# Antibody Fv mutations against ribosomal protein bL21

The target was large ribosomal subunit protein bL21 from an Anaerolineales bacterium.

Target sequence: MKFAIVESGGKQYRAVEGTTIDVDRLAHEVGKKFDFERVLLVADGDTVSVGTPTVSVKVSATVVDHIKGPKVLSFKYRPKKRIRVRGGNRAHYTRLKIESIG

Starting Fv, with heavy and light chains each numbered sequentially: VH: QVQLQESGPGLVEPSGTLSLTCAVSGGSISNDHSWTWVRQTPGTGLEWIGEILPKGLAQYNPSLKSRVTISVDKSKNQFSLKLSSVIAADTAAYYCARLPELVGNFDYWGQGTLVTVSS VL: DIQMTQSPSSLSASVGDRVSITCRASQNISDKLNWYQQKPGKAPKLLINAASTLQSGVPSRVSGSGSGTDFTLTISSLQSEDFATYYCQQGAIVLLTFGQGTKVEIK

Backbone model:
Amino acid sequence: MKFAIVESGGKQYRAVEGTTIDVDRLAHEVGKKFDFERVLLVADGDTVSVGTPTVSVKVSATVVDHIKGPKVLSFKYRPKKRIRVRGGNRAHYTRLKIESIG
Amino acid sequence: QVQLQESGPGLVEPSGTLSLTCAVSGGSISNDHSWTWVRQTPGTGLEWIGEILPKGLAQYNPSLKSRVTISVDKSKNQFSLKLSSVIAADTAAYYCARLPELVGNFDYWGQGTLVTVSS
Amino acid sequence: DIQMTQSPSSLSASVGDRVSITCRASQNISDKLNWYQQKPGKAPKLLINAASTLQSGVPSRVSGSGSGTDFTLTISSLQSEDFATYYCQQGAIVLLTFGQGTKVEIK
């Protein structure tokens, strides 16, 4: 079984070939296949490639969907004001299927 | 089937080094799995310390990274934890555990060992 | 970092009761959520991985559900051996984090 550590948006994700991960929103459209720019580690059975900081081994993914997280109410830090609700903010994510590692 | 057992001193002086070993039996340490240290206190709950693949690649909790080393001895089927410059807050139950293929779950655990940092 | 928040912190129940424990992640972790049972003086035991996949030897009265940020562990008919503390844990990113635990006590 092949697995990797991939970096996206400053976060390091645990990726197993054939599974999905949700990363911070990417600009790719649904259905687009791409390679991760930053791969930190790849393991394939007894073979381990370690980045310093990255490895050249390719990790390919397909965009499955874009997902919005729960609404987070915003407030202003003001001494005399109560929290004001203005159309919520939502974290945006991209769901990726890990197609191949190396 | 796979069994893990921690060993090492239960009492460590402040500023000293906490040193533990995990013996793996009923299976071989292999590149397919990461071998993990986790600690537990009533105040901080369960905390992942770090993990190692048998080729010596380690990942550490950023909060501990400057003080922690995890290593593996394949010939003894063991891996170890060293935590330097210990303080009272490092008093905890220490567990070794297996993390299959970086999947991020702990399927086998040692029995745990209490380590006290005495002042 | 991904913070994991469990609710409730504790609950009291009787044998035969249905109990549910929730876990919320501070960001989307898809199905990368695990559940553990821990009894006093013992190591945690993995019950469920990938939100809903039961481990071998775990009784079918235990189930897990959820995806994204909200997850639930359910015990459909509580037995005496189920009185323990339960932890959720995310495995989505390199830094693994646990919930603070939920203690299930006998009423």
């Amino acid at each position: 079984m092949k697995f990797a550590i991939v970096e996206s948006g400053g976060k390091q994700y645990r990726a197993v070939e054939g599974t999905t991960i949700d990363v911070d929103r990417l600009a790719h459209e649904v259905g687009k296949k791409f390679d991760f720019e930053r791969v930190l580690l790849v393991a394939d059975g007894d073979t381990v490639s370690v980045g310093t900081p990255t490895v050249s081994v390719k990790v390919s993914a397909t965009v499955v969907d874009h997902i919005k997280g729960p609404k987070v109410l915003s407030f202003k830090y003001r001494p005399k004001k109560r929290i004001r609700v203005r159309g919520g903010n939502r974290a945006h994510y991209t769901r990726l299927k890990i197609e191949s590692i190396g | 089937q796979v069994q893990l057992q921690e060993s090492g001193p239960g009492l460590v002086e402040p500023s000293g080094t906490l040193s533990l070993t995990c013996a793996v039996s009923g299976g071989s340490i292999s590149n397919d799995h990461s071998w993990t240290w986790v600690r537990q206190t009533p105040g901080t709950g369960l905390e992942w310390i770090g993990e190692i693949l048998p080729k010596g690649l380690a990942q550490y909790n950023p909060s501990l990274k400057s003080r922690v080393t995890i290593s593996v001895d394949k010939s003894k089927n063991q891996f170890s934890l060293k935590l330097s410059s210990v303080i009272a807050a490092d008093t905890a139950a220490y567990y070794c555990a297996r993390l299959p293929e970086l999947v991020g779950n702990f399927d086998y655990w040692g029995q745990g060992t209490l380590v006290t940092v005495s002042s | 970092d991904i913070q994991m928040t469990q609710s409730p912190s504790s609950l009291s129940a009787s044998v035969g009761d249905r109990v549910s424990i929730t876990c919320r992640a501070s960001q989307n972790i898809s199905d990368k959520l695990n559940w553990y049972q821990q009894k006093p003086g013992k190591a945690p035991k993995l019950l469920i991985n990938a939100a809903s996949t039961l481990q071998s030897g775990v009784p079918s009265r235990v189930s897990g559900s959820g995806s994204g940020t909200d997850f639930t562990l359910t015990i459909s008919s509580l037995q005496s051996e189920d009185f323990a503390t339960y932890y959720c844990q995310q495995g989505a990113i390199v830094l693994l984090t646990f919930g603070q635990g939920t203690k299930v006590e006998i009423k």

All structures were predictions, and all binding outcomes were computed from them rather than measured.

## Mutant 1

The light chain received p.Ser30Ala and p.Ile93Pro. Ser30 had rested against target Asp22, while Ile93, in CDR-L3, had contacted target Tyr13 and made a backbone hydrogen bond to target Arg14. The mutant scored far below the starting Fv, which remained the working design. No reliable complex was predicted. Proline restricts the backbone and may have distorted CDR-L3, although either mutation could have been responsible.

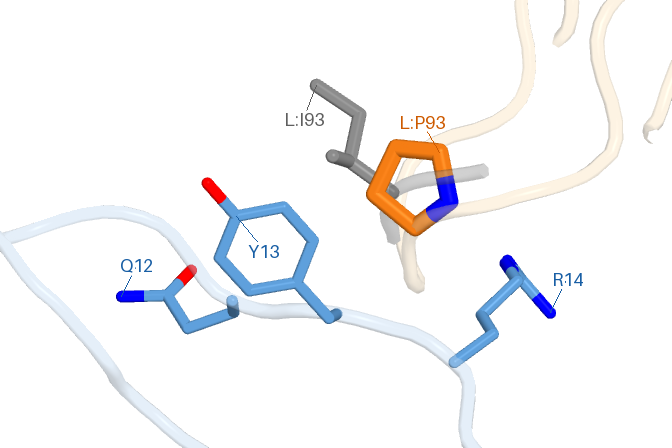
Light p.Ile93Pro is overlaid on the earlier pose, with the old side chain gray, the new one orange and target Gln12, Tyr13 and Arg14 blue. Here and below, any dashes link polar atoms that lie close in one sampled model; the discussion ignores those that don't recur across predictions.

## Mutant 2

Light p.Ile93Phe and p.Val94Thr changed neighbours in CDR-L3. Ile93 had lain against target Tyr13, and Val94 against target Ile5 and Gln12. Predicted binding was weaker, and neither mutation was kept. The backbone hydrogen bonds survived and Phe93 added contact with target Lys11, but Thr94 no longer packed against Gln12. A hydroxyl beside nonpolar Ile5, or the bulk of the ring, may have fitted poorly.

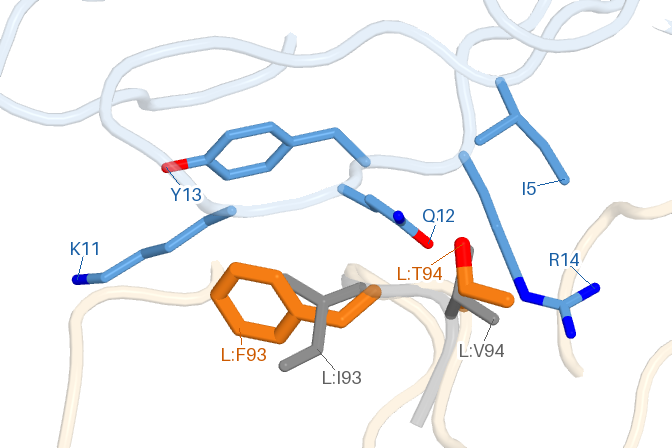
Light p.Ile93Phe and p.Val94Thr are shown with target Ile5, Lys11, Gln12, Tyr13 and Arg14.

## Mutant 3

Heavy p.Leu53Met altered a CDR-H2 contact with target Val48, and light p.Ser30His a CDR-L1 contact with target Asp22. The predicted effect was strongly negative, so both were dropped. The Fv could not be placed with confidence, leaving no contacts to explain the result. Histidine may have been too large for the space that serine had occupied.

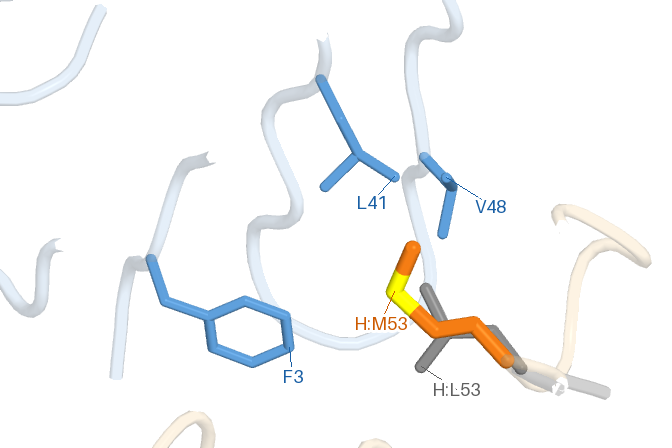
Heavy p.Leu53Met is overlaid on the earlier pose near target Phe3, Leu41 and Val48.

## Mutant 4

Heavy p.Glu51Pro and p.Leu57Phe both fell in CDR-H2. Glu51 had formed a salt bridge with target Arg14, and Leu57 had covered target Leu41 and Val50. The pair scored far below the working design and was discarded. No dependable binding mode emerged. Proline removed the charge that paired with Arg14 and may also have disturbed the local backbone, but this mutant could not separate the two mutations.

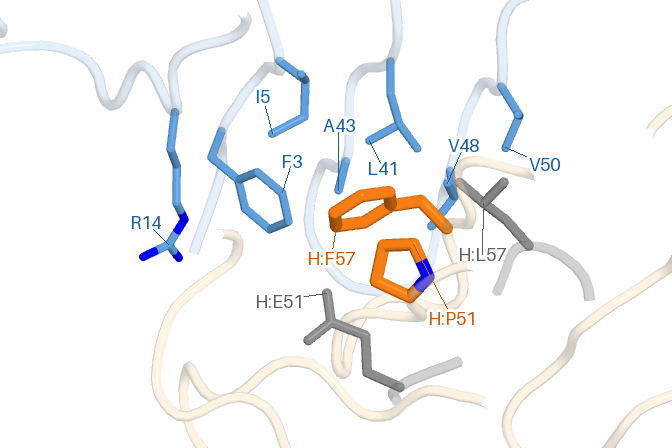
Heavy p.Glu51Pro and p.Leu57Phe appear with target residues including Arg14, Leu41 and Val50.

## Mutant 5

Heavy p.Lys55Asn was combined with light p.Asn28Ile. Lys55 had touched target Val48, while Asn28, in CDR-L1, had hydrogen-bonded to target Asp22 and, through its backbone, to target Tyr93. Predicted binding was about the same, and the working design stayed unchanged. Asn55 still touched Val48. Ile28 lost the Asp22 bond but reached target Ile67 and Gly69, and light Ser30 now bonded to Asp22, so gains and losses may have cancelled.

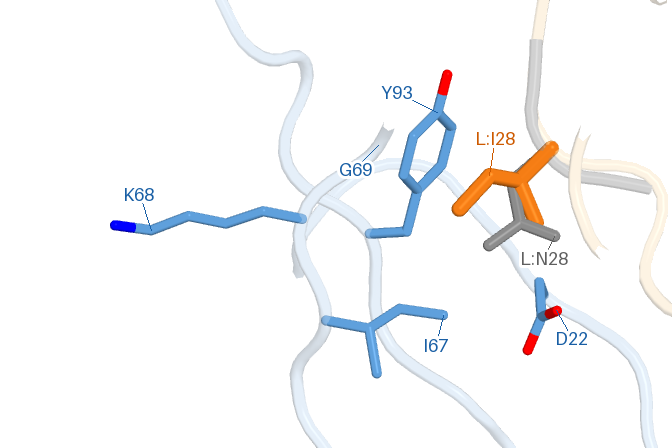
Light p.Asn28Ile is shown among target Asp22, Ile67, Gly69 and Tyr93.

## Mutant 6

Heavy p.Leu57Phe was paired this time with heavy p.Pro100Ala. Leu57 had sat against target Leu41 and Val50, whereas Pro100, in CDR-H3, had no lasting target contact. Predicted binding was stronger, and both mutations entered the working design.

Phe57 kept the same partners, Ala100 still made no steady contact, and heavy Asn31 gained one with target Val48. The ring may have covered the hydrophobic patch more fully, or alanine may have relaxed the loop. The result also pointed to heavy Pro51 as the likelier problem in mutant 4.

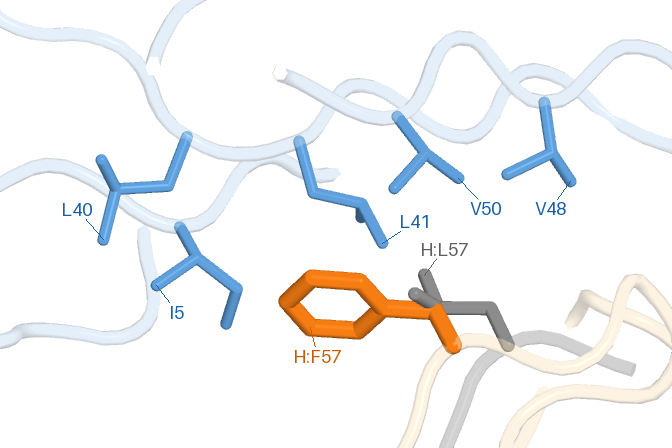
Heavy p.Leu57Phe is drawn beside target Leu41, Val48 and Val50.

## Mutant 7

Light p.Ala92Leu enlarged a CDR-L3 residue that had only grazed target Tyr13. This single mutation was predicted to strengthen binding and was carried forward. Leu92 packed against target Tyr13 and Ile21 and made a backbone hydrogen bond to the backbone of target Arg14, as Ala92 had in the starting Fv. The longer nonpolar side chain probably filled space that alanine could not reach and helped settle the loop against the target strand.

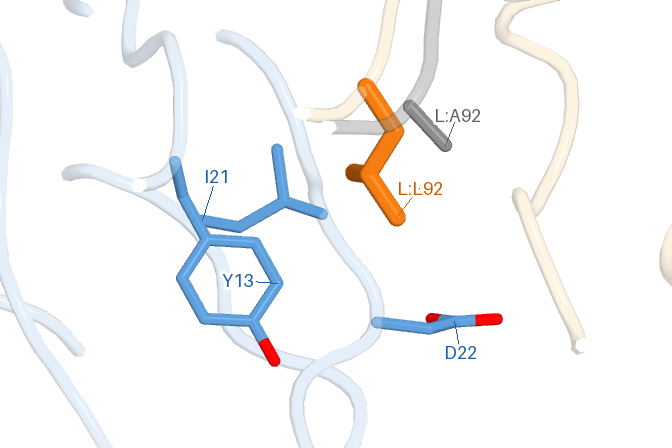
Light p.Ala92Leu is shown with target Tyr13, Ile21 and Asp22.

## Mutant 8

Heavy p.Phe57Leu restored the original residue opposite target Leu41 and Val50. Light p.Lys32Leu replaced a CDR-L1 lysine that had hydrogen-bonded to the backbone of target Thr20. Predicted binding was much weaker, and neither was retained. The prediction gave no trustworthy arrangement of the complex. Since heavy Leu57 had been compatible with the starting interface, loss of the lysine and its hydrogen bond was the likelier main cause.

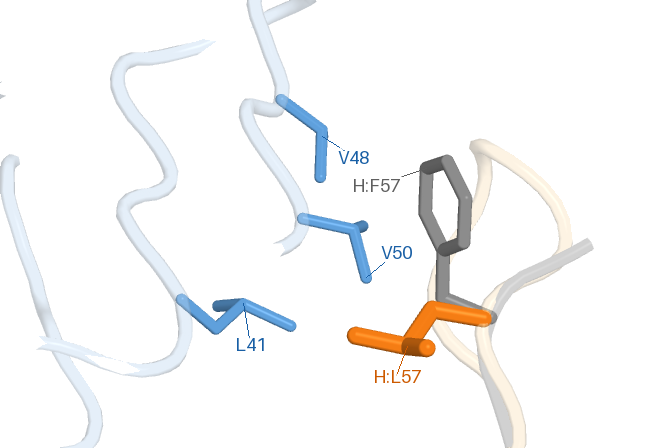
Heavy p.Phe57Leu is superposed on the earlier pose beside target Leu41, Val48 and Val50.

## Mutant 9

Heavy p.Gly104Ser and light p.Gly91Glu added side chains to CDR-H3 and CDR-L3, where both glycines had brushed target Arg14. The mutant scored far below the working design and was set aside. Its position on the target was uncertain. Glutamate can pair with arginine, but these sites may have lacked room for side chains or needed backbone angles that favor glycine.

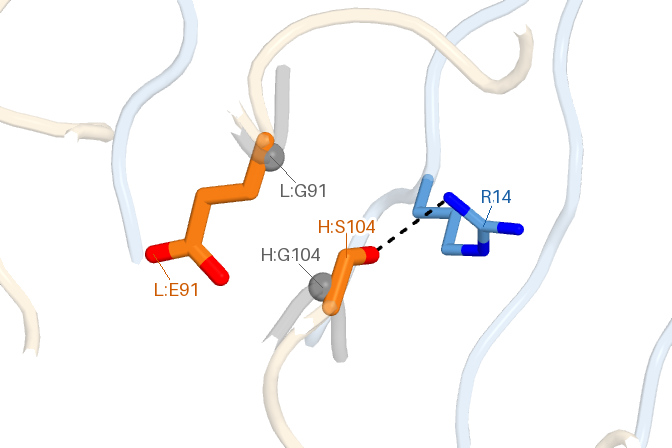
Heavy p.Gly104Ser and light p.Gly91Glu are drawn with target Arg14.

## Mutant 10

Light p.Leu92Gln and p.Leu96Asp made two CDR-L3 positions polar. Leu92 had contacted target Tyr13 and Ile21, and Leu96 had lain against target Arg14. Together they were predicted to weaken binding greatly, so both leucines stayed. No convincing complex was modelled. Lost nonpolar packing was a plausible cause, and an aspartate near Arg14 may not have repaid the cost of shedding its water.

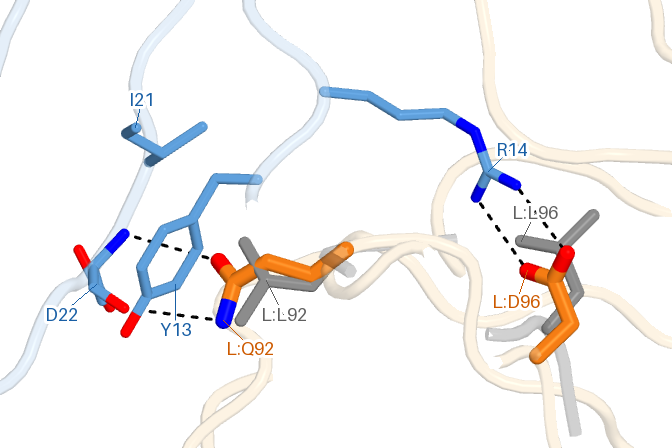
Light p.Leu92Gln and p.Leu96Asp appear with target Tyr13, Arg14, Ile21 and Asp22.

## Mutant 11

Heavy p.Glu51Val replaced the salt-bridge partner of target Arg14, and light p.Asn28Pro replaced the residue hydrogen-bonded to target Asp22 and Tyr93. The predicted effect was large and negative, and the pair was rejected.

Val51 made no steady target contact. Pro28 touched target Asp22, Ile67, Gly69 and Tyr93 but formed neither hydrogen bond, and heavy Asn31 lost its hold on target Asp46. Heavy Glu101 took up a salt bridge with Arg14, which apparently did not make up for the lost polar contacts.

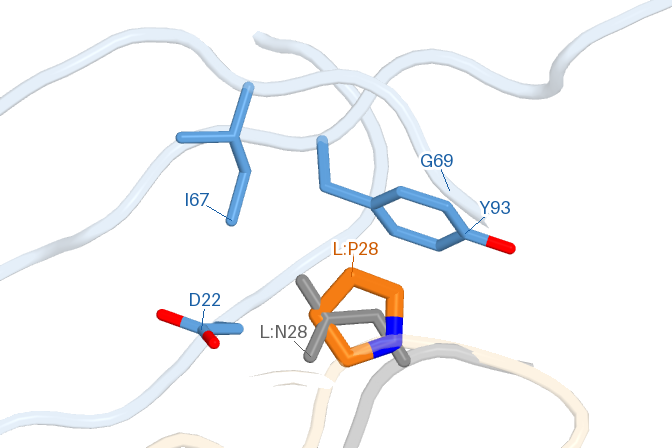
Light p.Asn28Pro is shown with target Asp22, Ile67, Gly69 and Tyr93.

## Mutant 12

Heavy p.Leu53Asn was tested with light p.Gln27Asn. In the working design, Leu53 had rested on target Leu41 and Gln27 had hydrogen-bonded to target Lys11. Predicted binding was far weaker, and neither mutation was adopted. The docking was too uncertain to interpret. Asparagine may have been too polar for the first site, too short for the second, or both.

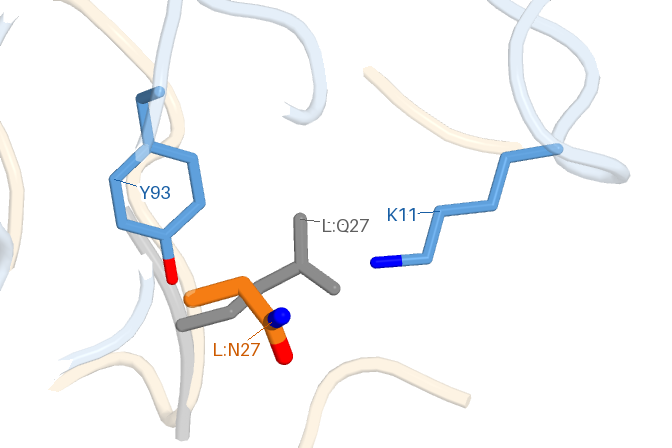
Light p.Gln27Asn is overlaid on the earlier pose near target Lys11 and Tyr93.

## Mutant 13

Heavy p.Asp32Tyr changed a CDR-H1 residue in marginal contact with target Gly45, and light p.Ile93Thr changed one lying against target Tyr13. This mutant scored below the working design and was not kept. Tyr32 packed against Gly45, and Thr93 retained both the Tyr13 contact and the backbone bond to target Arg14. Heavy Asn31 separated from target Asp46. That loss or the added polarity at light position 93 could have contributed.

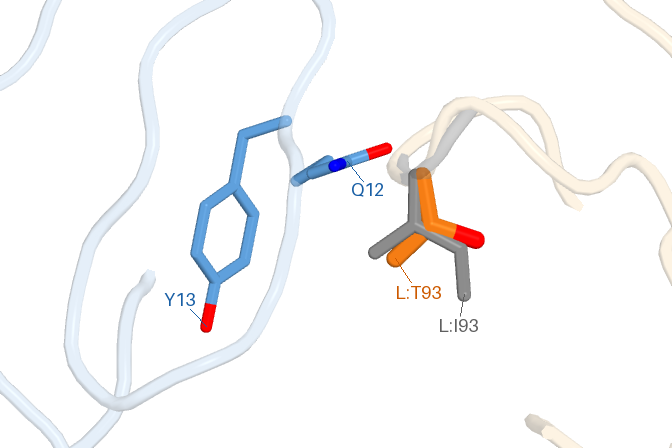
Light p.Ile93Thr is drawn beside target Gln12 and Tyr13.

## Mutant 14

Light p.Ile93Thr was then made alone, again replacing the isoleucine against target Tyr13. It was predicted to weaken binding sharply, so Ile93 remained. Thr93 kept its backbone bond to target Arg14 but contacted target Lys11 instead of Tyr13, and heavy Asn31 again lost target Asp46.

Both side chains branch at the beta carbon, so the result suggested a need for nonpolar character here. The contacts did not clearly explain the milder loss in mutant 13, though heavy Tyr32 may have compensated in part.

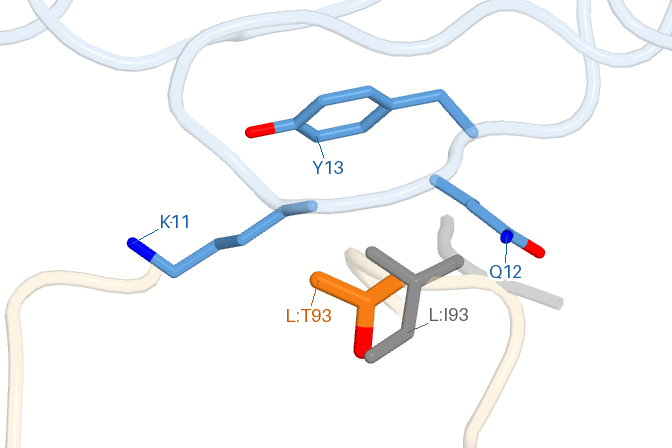
Light p.Ile93Thr is shown with target Lys11, Gln12 and Tyr13.

## Mutant 15

Heavy p.Asp32Gly accompanied light p.Gln27Arg. Asp32 had just reached target Gly45, and Gln27 had hydrogen-bonded to target Lys11. The predicted effect was roughly neutral, and the working design was left as it was.

Arg27 formed a salt bridge with target Asp24, hydrogen-bonded to target Tyr13 and the Asp22 backbone, and touched target Tyr93. However, it also put a positive charge near Lys11, and heavy Asn31 lost target Asp46. These costs may have offset the new bonds.

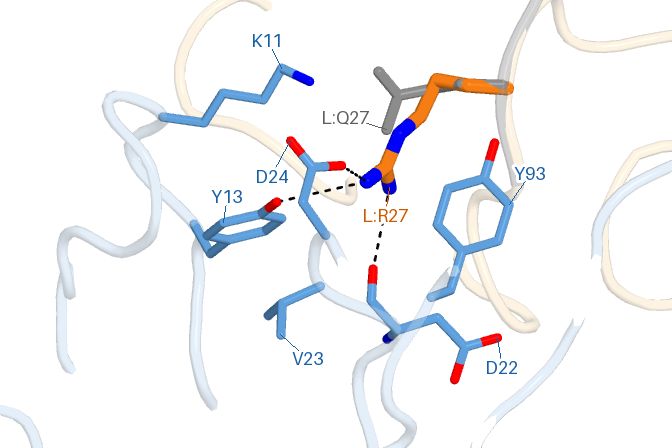
Light p.Gln27Arg appears among target Lys11, Tyr13, Asp22, Asp24 and Tyr93.

## Mutant 16

Heavy p.Asp32Tyr was combined with light p.Ser30Lys. Asp32 had skimmed target Gly45, and Ser30 had sat against target Asp22. Predicted binding was much weaker, and both were discarded. No well-defined complex was obtained, despite lysine's potential to pair with aspartate. Like mutants 1 and 3, this one hinted that light Ser30 mattered, but each carried a second mutation.

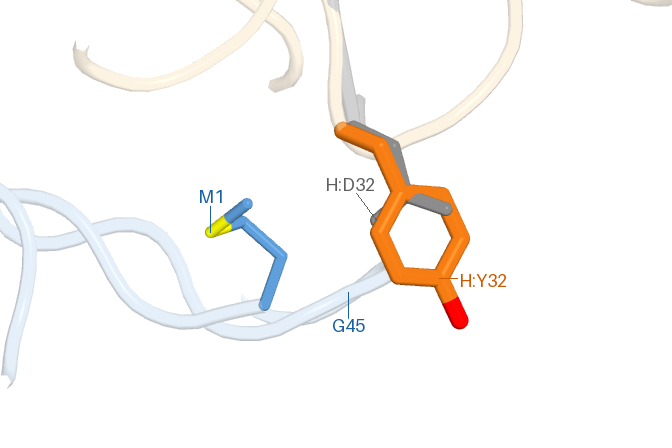
Heavy p.Asp32Tyr is superposed on the earlier pose near target Met1 and Gly45.

## Mutant 17

Heavy p.Glu101Met and p.Leu102Glu changed adjacent CDR-H3 residues. In the working design, Glu101 had touched target Met1, and Leu102 had no persistent contact. The mutant scored above the working design and replaced it.

Met101 reached target Met1, Phe3 and Arg14, while Glu102 took over the contact with target Val16 from heavy Val103. Heavy Asp32, heavy Leu99 and light Ile93 gained contacts with target Met1, Arg14 and Lys11, respectively. Flexible, nonpolar methionine probably suited the surface around Phe3 better than glutamate, although neither mutation was tested alone. Heavy Asn31 lost target Asp46 here too, suggesting that this contact was dispensable.

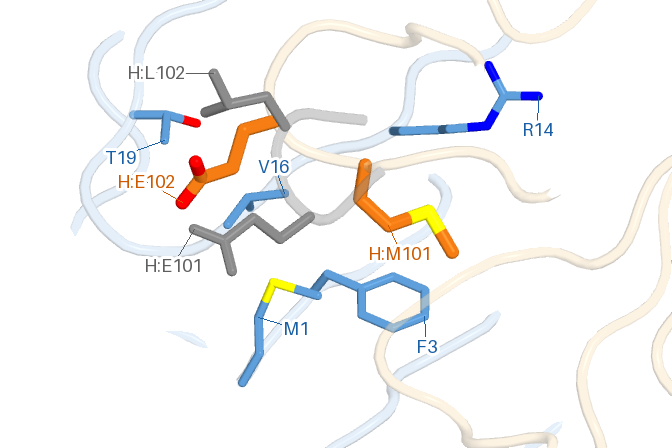
Heavy p.Glu101Met and p.Leu102Glu are shown with target Met1, Phe3, Arg14 and Val16, with the old binder overlaid on the new pose.

## Mutant 18

Light p.Ile93Val shortened the side chain that now lay against target Lys11 and Tyr13. Predicted binding was essentially unchanged, and Ile93 was retained. Val93 preserved both contacts and the backbone bond to target Arg14. Valine has nearly the shape of threonine, so polarity probably explained mutant 14 better than size did, although the working design had changed in between.

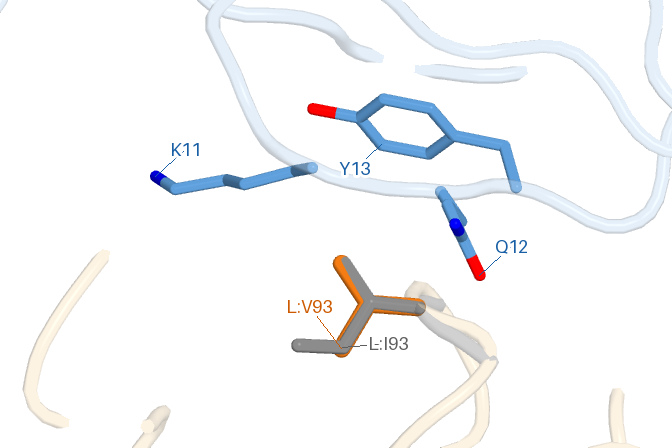
Light p.Ile93Val is drawn with target Lys11, Gln12 and Tyr13.

## Final design and target preferences

Mutant 17 was the best design overall and scored far above the starting Fv, with a confidently predicted interface. It carried heavy p.Leu57Phe, p.Pro100Ala, p.Glu101Met and p.Leu102Glu, together with light p.Ala92Leu.

Final sequence: VH: QVQLQESGPGLVEPSGTLSLTCAVSGGSISNDHSWTWVRQTPGTGLEWIGEILPKGFAQYNPSLKSRVTISVDKSKNQFSLKLSSVIAADTAAYYCARLAMEVGNFDYWGQGTLVTVSS VL: DIQMTQSPSSLSASVGDRVSITCRASQNISDKLNWYQQKPGKAPKLLINAASTLQSGVPSRVSGSGSGTDFTLTISSLQSEDFATYYCQQGLIVLLTFGQGTKVEIK

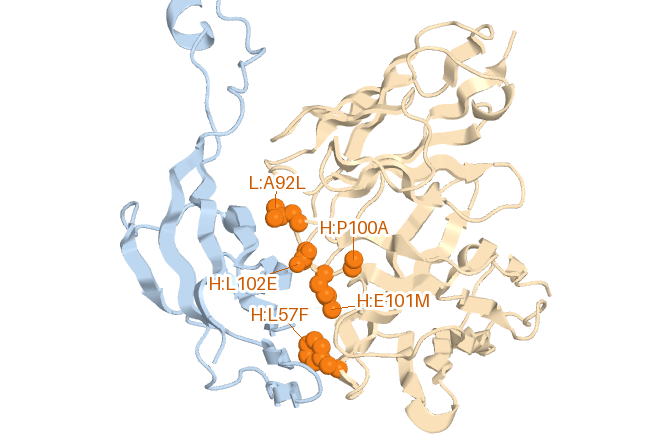
The final complex is shown with the target pale blue, the binder pale orange and the side chains that differ from the start as orange spheres.

The predictions favored a CDR-L3 whose backbone hydrogen-bonded to target Gln12 and Arg14 and whose side chains were nonpolar: leucine at light 92, isoleucine or valine at 93, valine at 94 and leucine at 96. Light Leu92 was the only gain traced to a single mutation. On the heavy chain, they favored hydrophobic Leu53, Phe57 and Met101 over target Met1, Phe3, Leu41 and Val50.

The favored polar contacts were the salt bridge from heavy Glu51 to target Arg14 and the hydrogen bonds from light Gln27, Asn28 and Lys32 to target Lys11, Asp22 and the Thr20 backbone. Light Arg27 and Ile28 each appeared tolerated.

The clearest change to avoid was polar threonine at light 93. With less certainty, because the mutations came in pairs, the predictions also disfavored other polar replacements at nonpolar contacts, prolines at hydrogen-bonding or salt-bridging positions, side chains at heavy Gly104 and light Gly91, and replacement of heavy Glu51, light Ser30 or light Lys32.